The target was a bacterial HTH merR-type domain-containing protein.

Target sequence: MSEASPALMRIGALADKAGRTQRTLHFYEELGLLTPVGRTKGGFRLYDQDSLLRIHWISRLQDLGFSLPEIKVFLEELRSAQSAPEMMLSLQGFYAQKLEETRTQLLRLQALDVELNGALHYLAGCRTCAPATEKSACPTCEEGEHADSHAPPLVAAVHDAHPSPES

Starting minibinder sequence: HFDPEARSRDLVDQRYRLWPLMSDATLQELDDTLSAMQDLIDDIDAKGSGASDEDRREFERTFLALADRAAAIIEDVLAAQ

Here is the predicted structure of the unmutated complex.
Amino acid sequence: MSEASPALMRIGALADKAGRTQRTLHFYEELGLLTPVGRTKGGFRLYDQDSLLRIHWISRLQDLGFSLPEIKVFLEELRSAQSAPEMMLSLQGFYAQKLEETRTQLLRLQALDVELNGALHYLAGCRTCAPATEKSACPTCEEGEHADSHAPPLVAAVHDAHPSPES
Amino acid sequence: HFDPEARSRDLVDQRYRLWPLMSDATLQELDDTLSAMQDLIDDIDAKGSGASDEDRREFERTFLALADRAAAIIEDVLAAQ
């Protein structure tokens, strides 16, 4: 047996080394993502270095936006893989799907960034609006820089939520 | 009759079944008690045939007190349901 063989750990020591709570590790175990490797004579579940590596990997995947159900399904696929090429293809598909989802979200956030910048730019022109200006004048505002542009969608939407009464 | 490993295993199994019903403080108190029981088992095992009669009586008395404490914690958790 090699020297410095990793000691078996109880759940408290495993949680401390993993930087996770015991409740998180219990949840992993109930989902089948973590499995003890043995028991003490008194019945405590024991975990090894491979348990710690698995927790770090699951934690990393969660940080990258994978849900625990996604991780669980994928681990079942890895378990059923019959060869190294089959396993690597499953891993590629798992990561490629998340990359595509991530790229789609990035495009949505970029479009939101443009919309917010446009709305804030338009609203910067409202700093010089006369204090007596009625809210009913805002949809057709022709003051200063607004005379050459329409209110962007985020600004225009406010008037749908606060209809001007007729007087 | 006295079977400390079986008693500890039963209480630890209940701890692993019932943890969702416990606060973090209750779970910590139970784990401290169960860990002390495991330490006693390890200590008496390390002495092996070298354990005196007094060692065995002290082990039994201390172990049963801890087991009663662990059982009481579990009973309180179950009664609160």

All structures and outcomes here were computed, and no affinity was measured by experiment.

Trial 1 tested E5M in the binder's first helix, which was predicted to be harmless but no improvement. Methionine rested against target K41 as glutamate had, while binder Q38 lost touch with target R10. The starting design remained the reference against which mutations were compared.

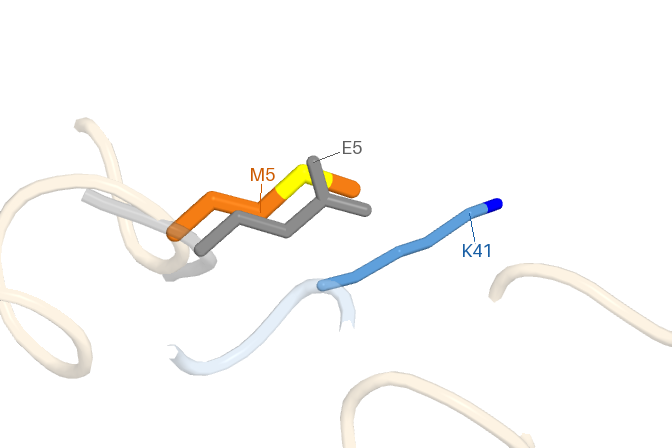
E5M beside target K41, with the old side chain in gray, the new one in orange and target residues in blue. The close-ups each come from a single predicted structure, whose polar contacts are dashed; only those that persist from model to model count as bonds in the text.

Trial 2 tried E5I at the same position, and predicted affinity increased. Isoleucine also lay against target K41, so the contacts did not explain the gain. Its branched shape may have suited the hydrocarbon stem of the lysine better than flexible glutamate or methionine did. E5I was carried into the new reference.

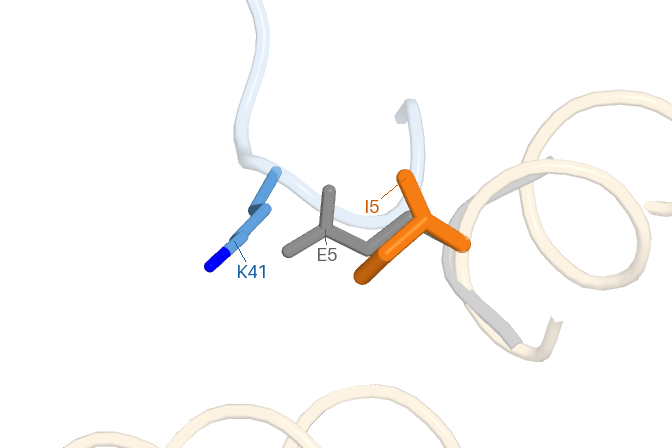
E5I with target K41.

Trial 3 introduced L34I in the binder's second helix and was computed to be unfavorable. Both isomers touched target F44, but contacts shifted around them. Binder D31 and S35 gained contacts with target Q22 and R10, respectively, while binder R9 lost a hydrogen bond to the target T40 backbone and binder I41 left target K41. Branching closer to the backbone may have changed how the helix sat on the aromatic ring. Leucine was retained.

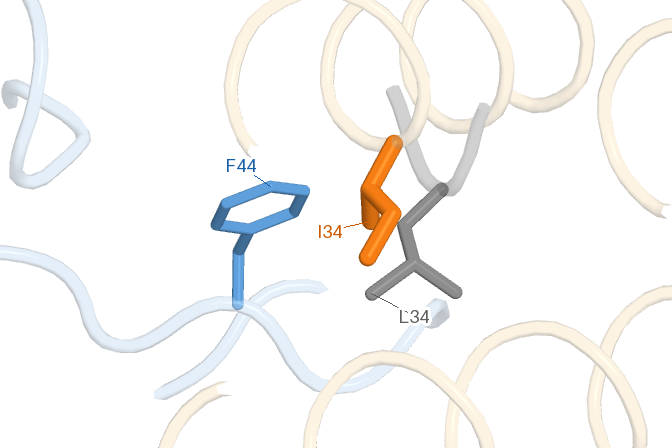
L34I next to target F44.

In trial 4, the first-helix mutation S8K was predicted to be very harmful. Serine had nestled against target G42 and hydrogen-bonded to its backbone, whereas the lysine variant could not be placed on the target with confidence. Glycine lets a partner come very close, and such an approach probably left no room for a long, charged side chain. Serine stayed.

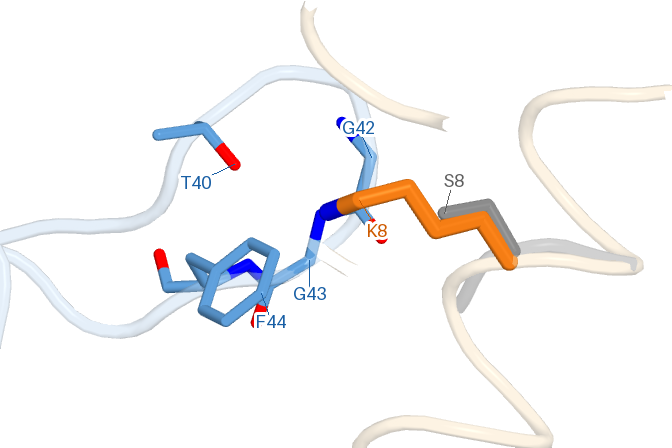
S8K laid onto the earlier design's pose, with target T40, G42, G43 and F44.

Trial 5 changed the neighboring residue with R9Q, and predicted affinity was essentially unchanged. Glutamine kept the hydrogen bonds to the backbone of target K41 and G42, but gave up the bond to T40 and the contact with G43. The salt bridge from binder D39 to target R10 also disappeared. Arginine, however, had placed a positive charge near target R39, and relief of that repulsion may have offset the losses. The mutation was not kept.

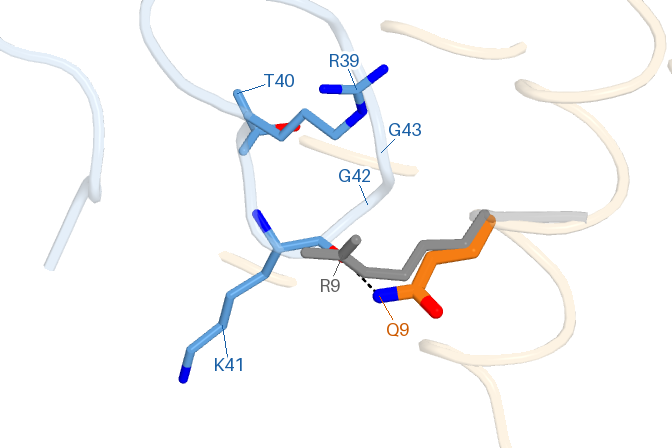
R9Q with the target segment from R39 to G43.

With W19E, farther along the first helix, trial 6 saw predicted affinity decrease. Tryptophan had lain against target R23 and H26. Glutamate still touched both, adding a hydrogen bond to H26 and one through its own backbone to R23, but binder R15 and Y16 lost their contacts with H26. A broad aromatic ring seemed to suit these flat side chains better than a small charged group did, so tryptophan was retained.

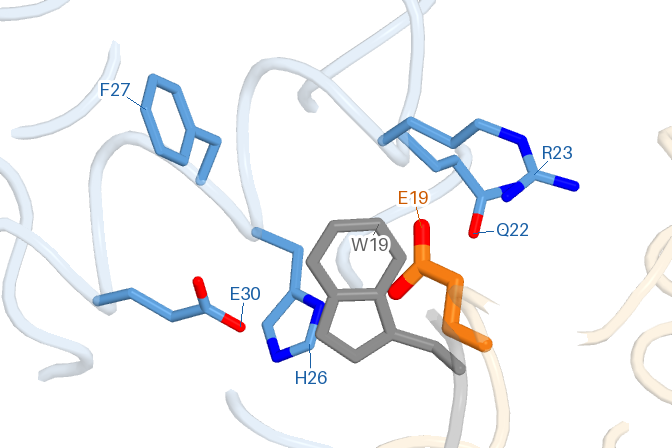
W19E among target Q22, R23, H26, F27 and E30.

Trial 7 placed Q38D in the second helix, a mutation computed to be favorable. Aspartate preserved glutamine's packing against target R10, T40 and F44, as well as its hydrogen bonds to T40 and the G42 backbone, and it added a salt bridge to R10. Supplying a complementary charge while keeping those bonds was the likely benefit. Elsewhere, binder W19 reached target F27 and binder D31 engaged target Q22, although binder D24, S35 and I41 lost contacts. Q38D joined E5I in the reference.

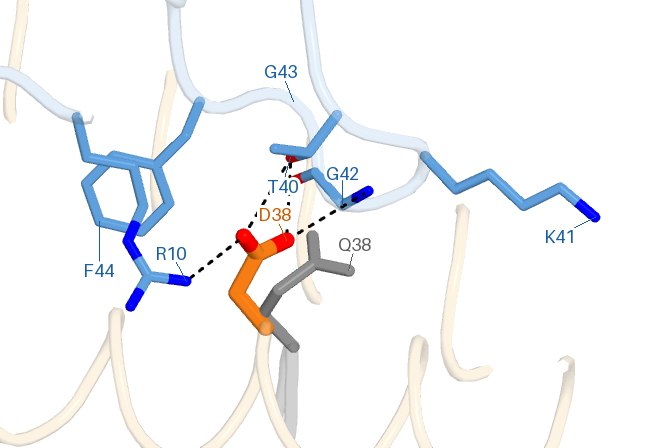
Q38D with target R10, T40, G42 and F44.

Trial 8 examined D13Q in the first helix, which was predicted to be harmful. Aspartate only grazed target R39 in this reference, though it had formed a salt bridge there in the starting design. Glutamine made no lasting contact with the target, and new contacts from binder Y16 and D31 to target F44 did not rescue the variant. Because opposite charges attract even without close contact, loss of the negative charge was a plausible cause. Aspartate stayed.

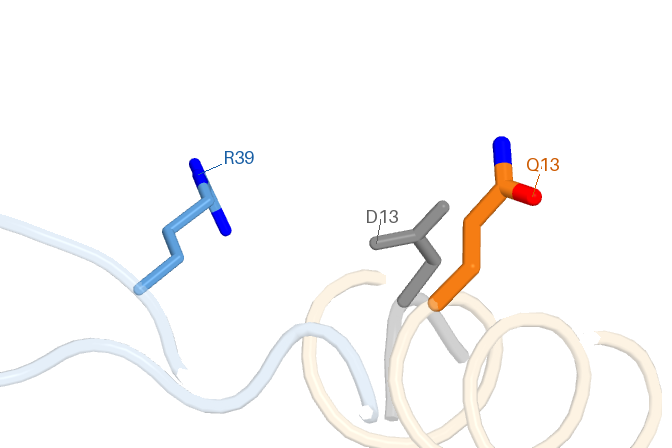
D13Q near target R39.

In trial 9, D38K was computed to be strongly unfavorable. Aspartate had paired with target R10 and hydrogen-bonded to T40 and G42, but with lysine no reliable arrangement of the complex emerged. The longer, positive side chain would probably have repelled R10 and fitted poorly where both aspartate and glutamine had made their bonds. The reference kept D38.

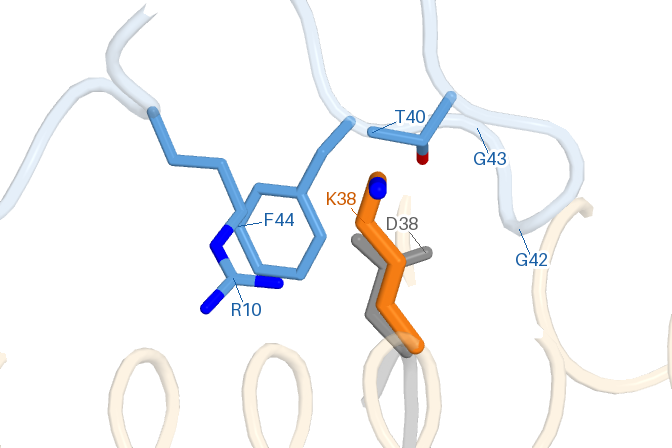
D38K superimposed on the earlier design's pose, with target R10, T40, G42 and F44.

Trial 10 introduced D31Y in the second helix, and predicted affinity increased. Aspartate had touched and hydrogen-bonded to target Q22 alone. Tyrosine spread across target R10, I11, G12, Q22 and F44 and formed a hydrogen bond to the G12 backbone. Its ring apparently covered a partly nonpolar patch that aspartate was too small to reach. Binder Y16 also gained contact with target E29 and a hydrogen bond to R45, and binder L27 met target R23. D31Y was carried forward alongside E5I and Q38D.

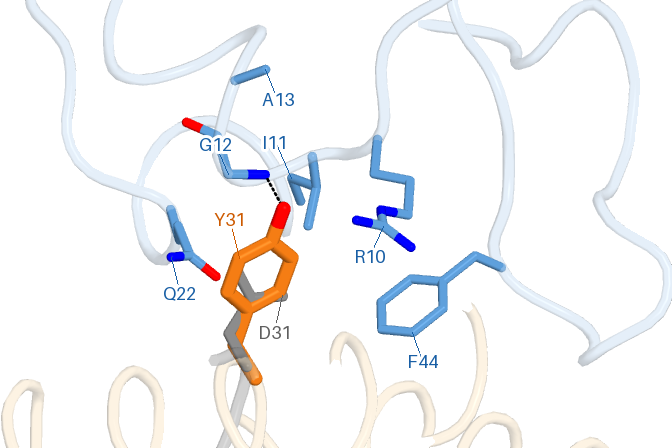
D31Y with target R10, I11, G12, Q22 and F44.

Trial 11 tested L34R, which was predicted to be severely harmful. Leucine had provided a nonpolar surface for target F44, and the arginine variant had no dependable modelled position on the target. A bulky charged group was probably hard to accommodate there. Since isoleucine had also fared worse, the site appeared sensitive to shape as well as polarity, and leucine remained.

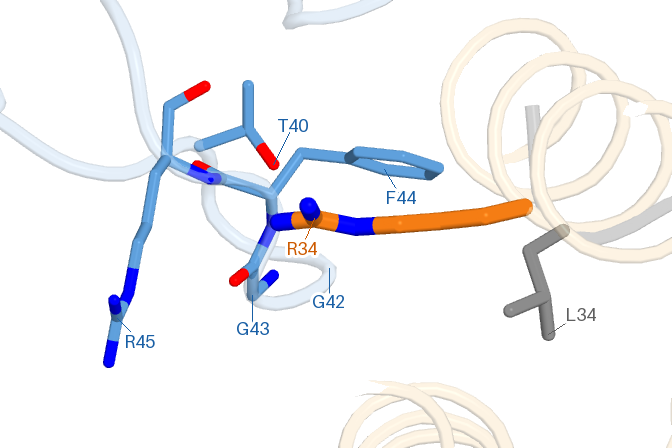
L34R overlaid on the earlier design's pose, near target T40, F44 and R45.

In trial 12, D13N brought a large decrease in predicted affinity. In the current reference, aspartate formed a salt bridge with target R39, while the asparagine variant's placement was uncertain. Asparagine is nearly the same size as aspartate but neutral, so this result pointed to charge more directly than D13Q had. The mutation was discarded.

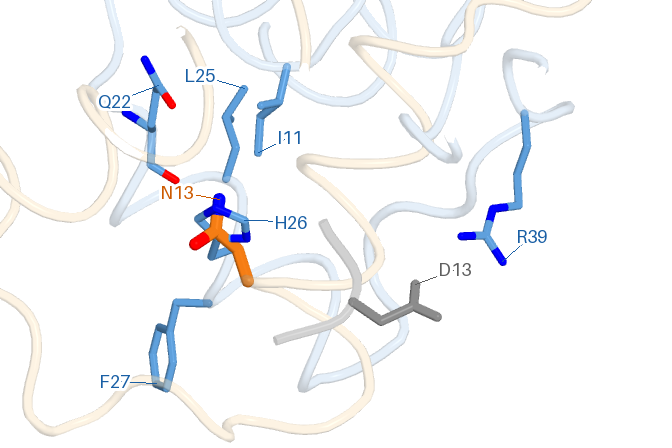
D13N laid onto the earlier design's pose, with target residues including Q22, H26 and R39.

Trial 13 made the mutation Y31Q, computed to be highly unfavorable. Glutamine still touched target Q22 and F44 but lost R10, I11 and G12, including the backbone hydrogen bond. Binder Y16 also lost its contact with target E29 and its bond to R45. Like aspartate before it, glutamine seemed unable to cover the surface spanned by the aromatic ring, and tyrosine was kept.

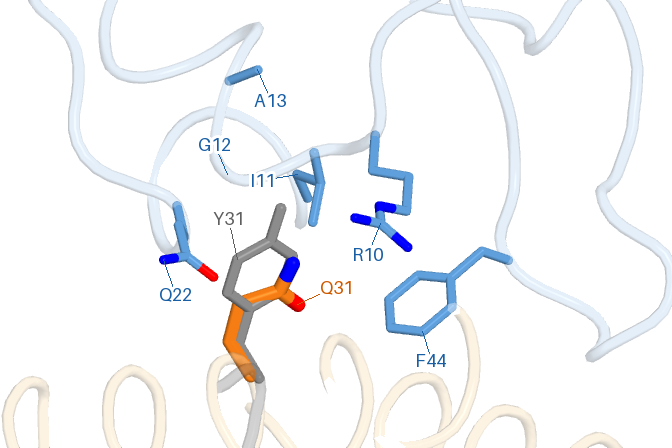
Y31Q with target R10, I11, G12, Q22 and F44.

Trial 14 tried R15F in the first helix, which was predicted to be harmless, with no clear gain. Arginine's hydrogen bonds to target Q22 and H26 gave way to phenylalanine's packing against I11, H26 and F44. Binder Y16 shifted from target E29 toward F44 and now bonded to the backbone of R45. Polar and nonpolar contacts may have been traded about evenly, and the reference did not change.

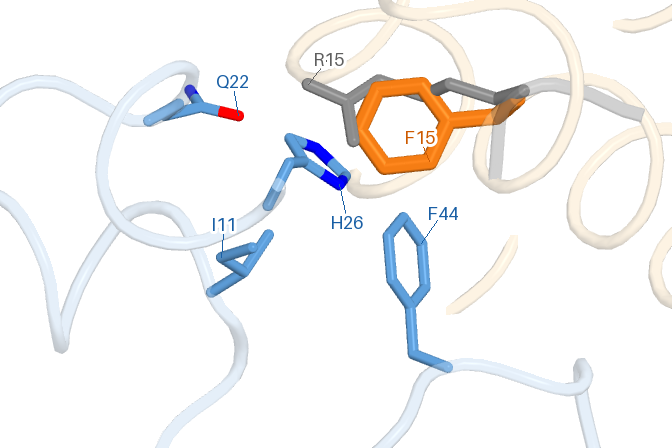
R15F among target I11, Q22, H26 and F44.

In trial 15, D13Y was computed to be very unfavorable. Tyrosine could not reproduce aspartate's salt bridge to target R39, and the variant yielded no trustworthy model of the complex. Its bulk may have contributed, but what it shared with glutamine and asparagine was the absence of a negative charge. Aspartate was again retained.

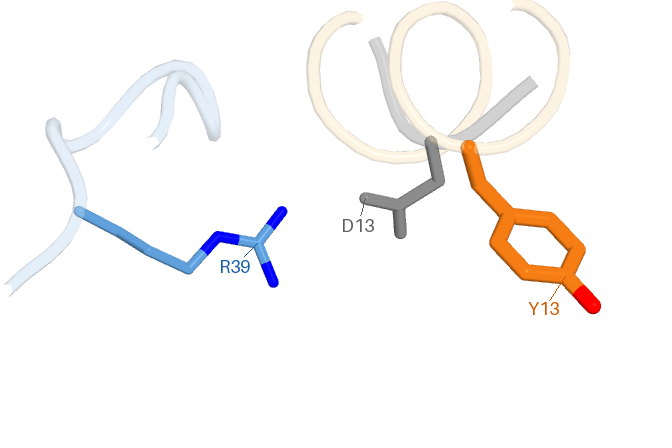
D13Y superimposed on the earlier design's pose, near target R39.

Trial 16 tested R15Q, and predicted affinity stayed about the same. Glutamine lost the hydrogen bonds to target Q22 and H26 and only brushed F44. Binder S35 gained a bond to target R10, while binder Y16 lost its contact with target E29 and its bond to R45. With neither phenylalanine nor glutamine making much difference, the simpler inference was that arginine's bonds contributed little overall. The reference was unchanged.

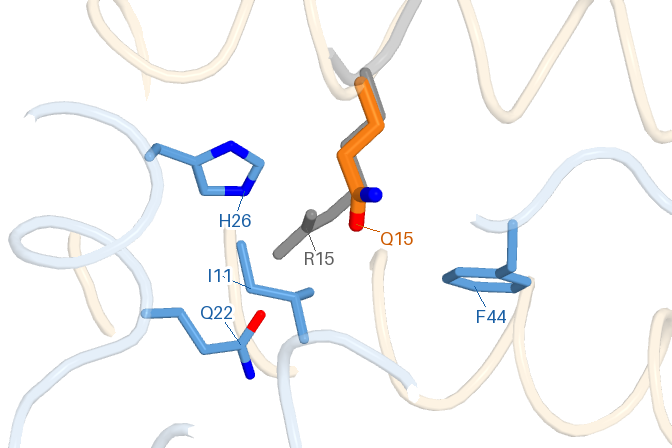
R15Q with target I11, Q22, H26 and F44.

The best design was the one from trial 10, carrying E5I, D31Y and Q38D. It was predicted to bind far better than the starting design, with a confidently modelled interface.

Final sequence: HFDPIARSRDLVDQRYRLWPLMSDATLQELYDTLSAMDDLIDDIDAKGSGASDEDRREFERTFLALADRAAAIIEDVLAAQ

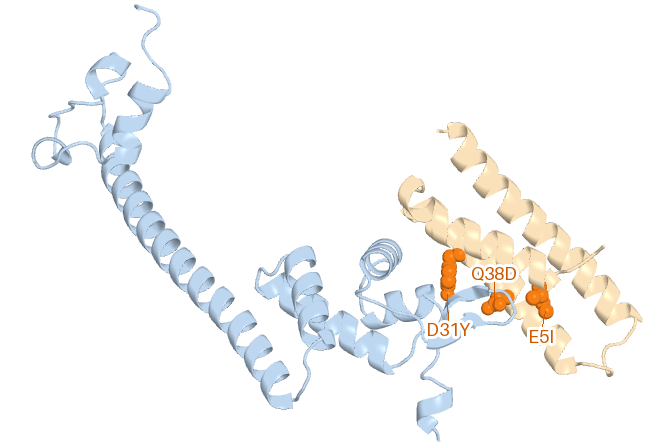
The whole final complex, with the target in pale blue, the binder in pale orange and the side chains that differ from the start as orange spheres.

Against this target, the predictions favored aspartate at binder positions 13 and 38, facing target R39 and R10. They favored aromatic rings at position 31, where tyrosine covered the patch around target I11, G12 and F44, and at position 19, where tryptophan lay against target R23, H26 and F27. Position 8 did best with a small serine against target G42, position 34 with leucine against target F44, and position 5 with isoleucine beside target K41. Positions 9 and 15 tolerated the replacements tried, despite their hydrogen bonds. The predictions argued against long, positive side chains at 8, 34 and 38, against removing the negative charge at 13, and against exchanging the rings at 19 and 31 for smaller polar groups.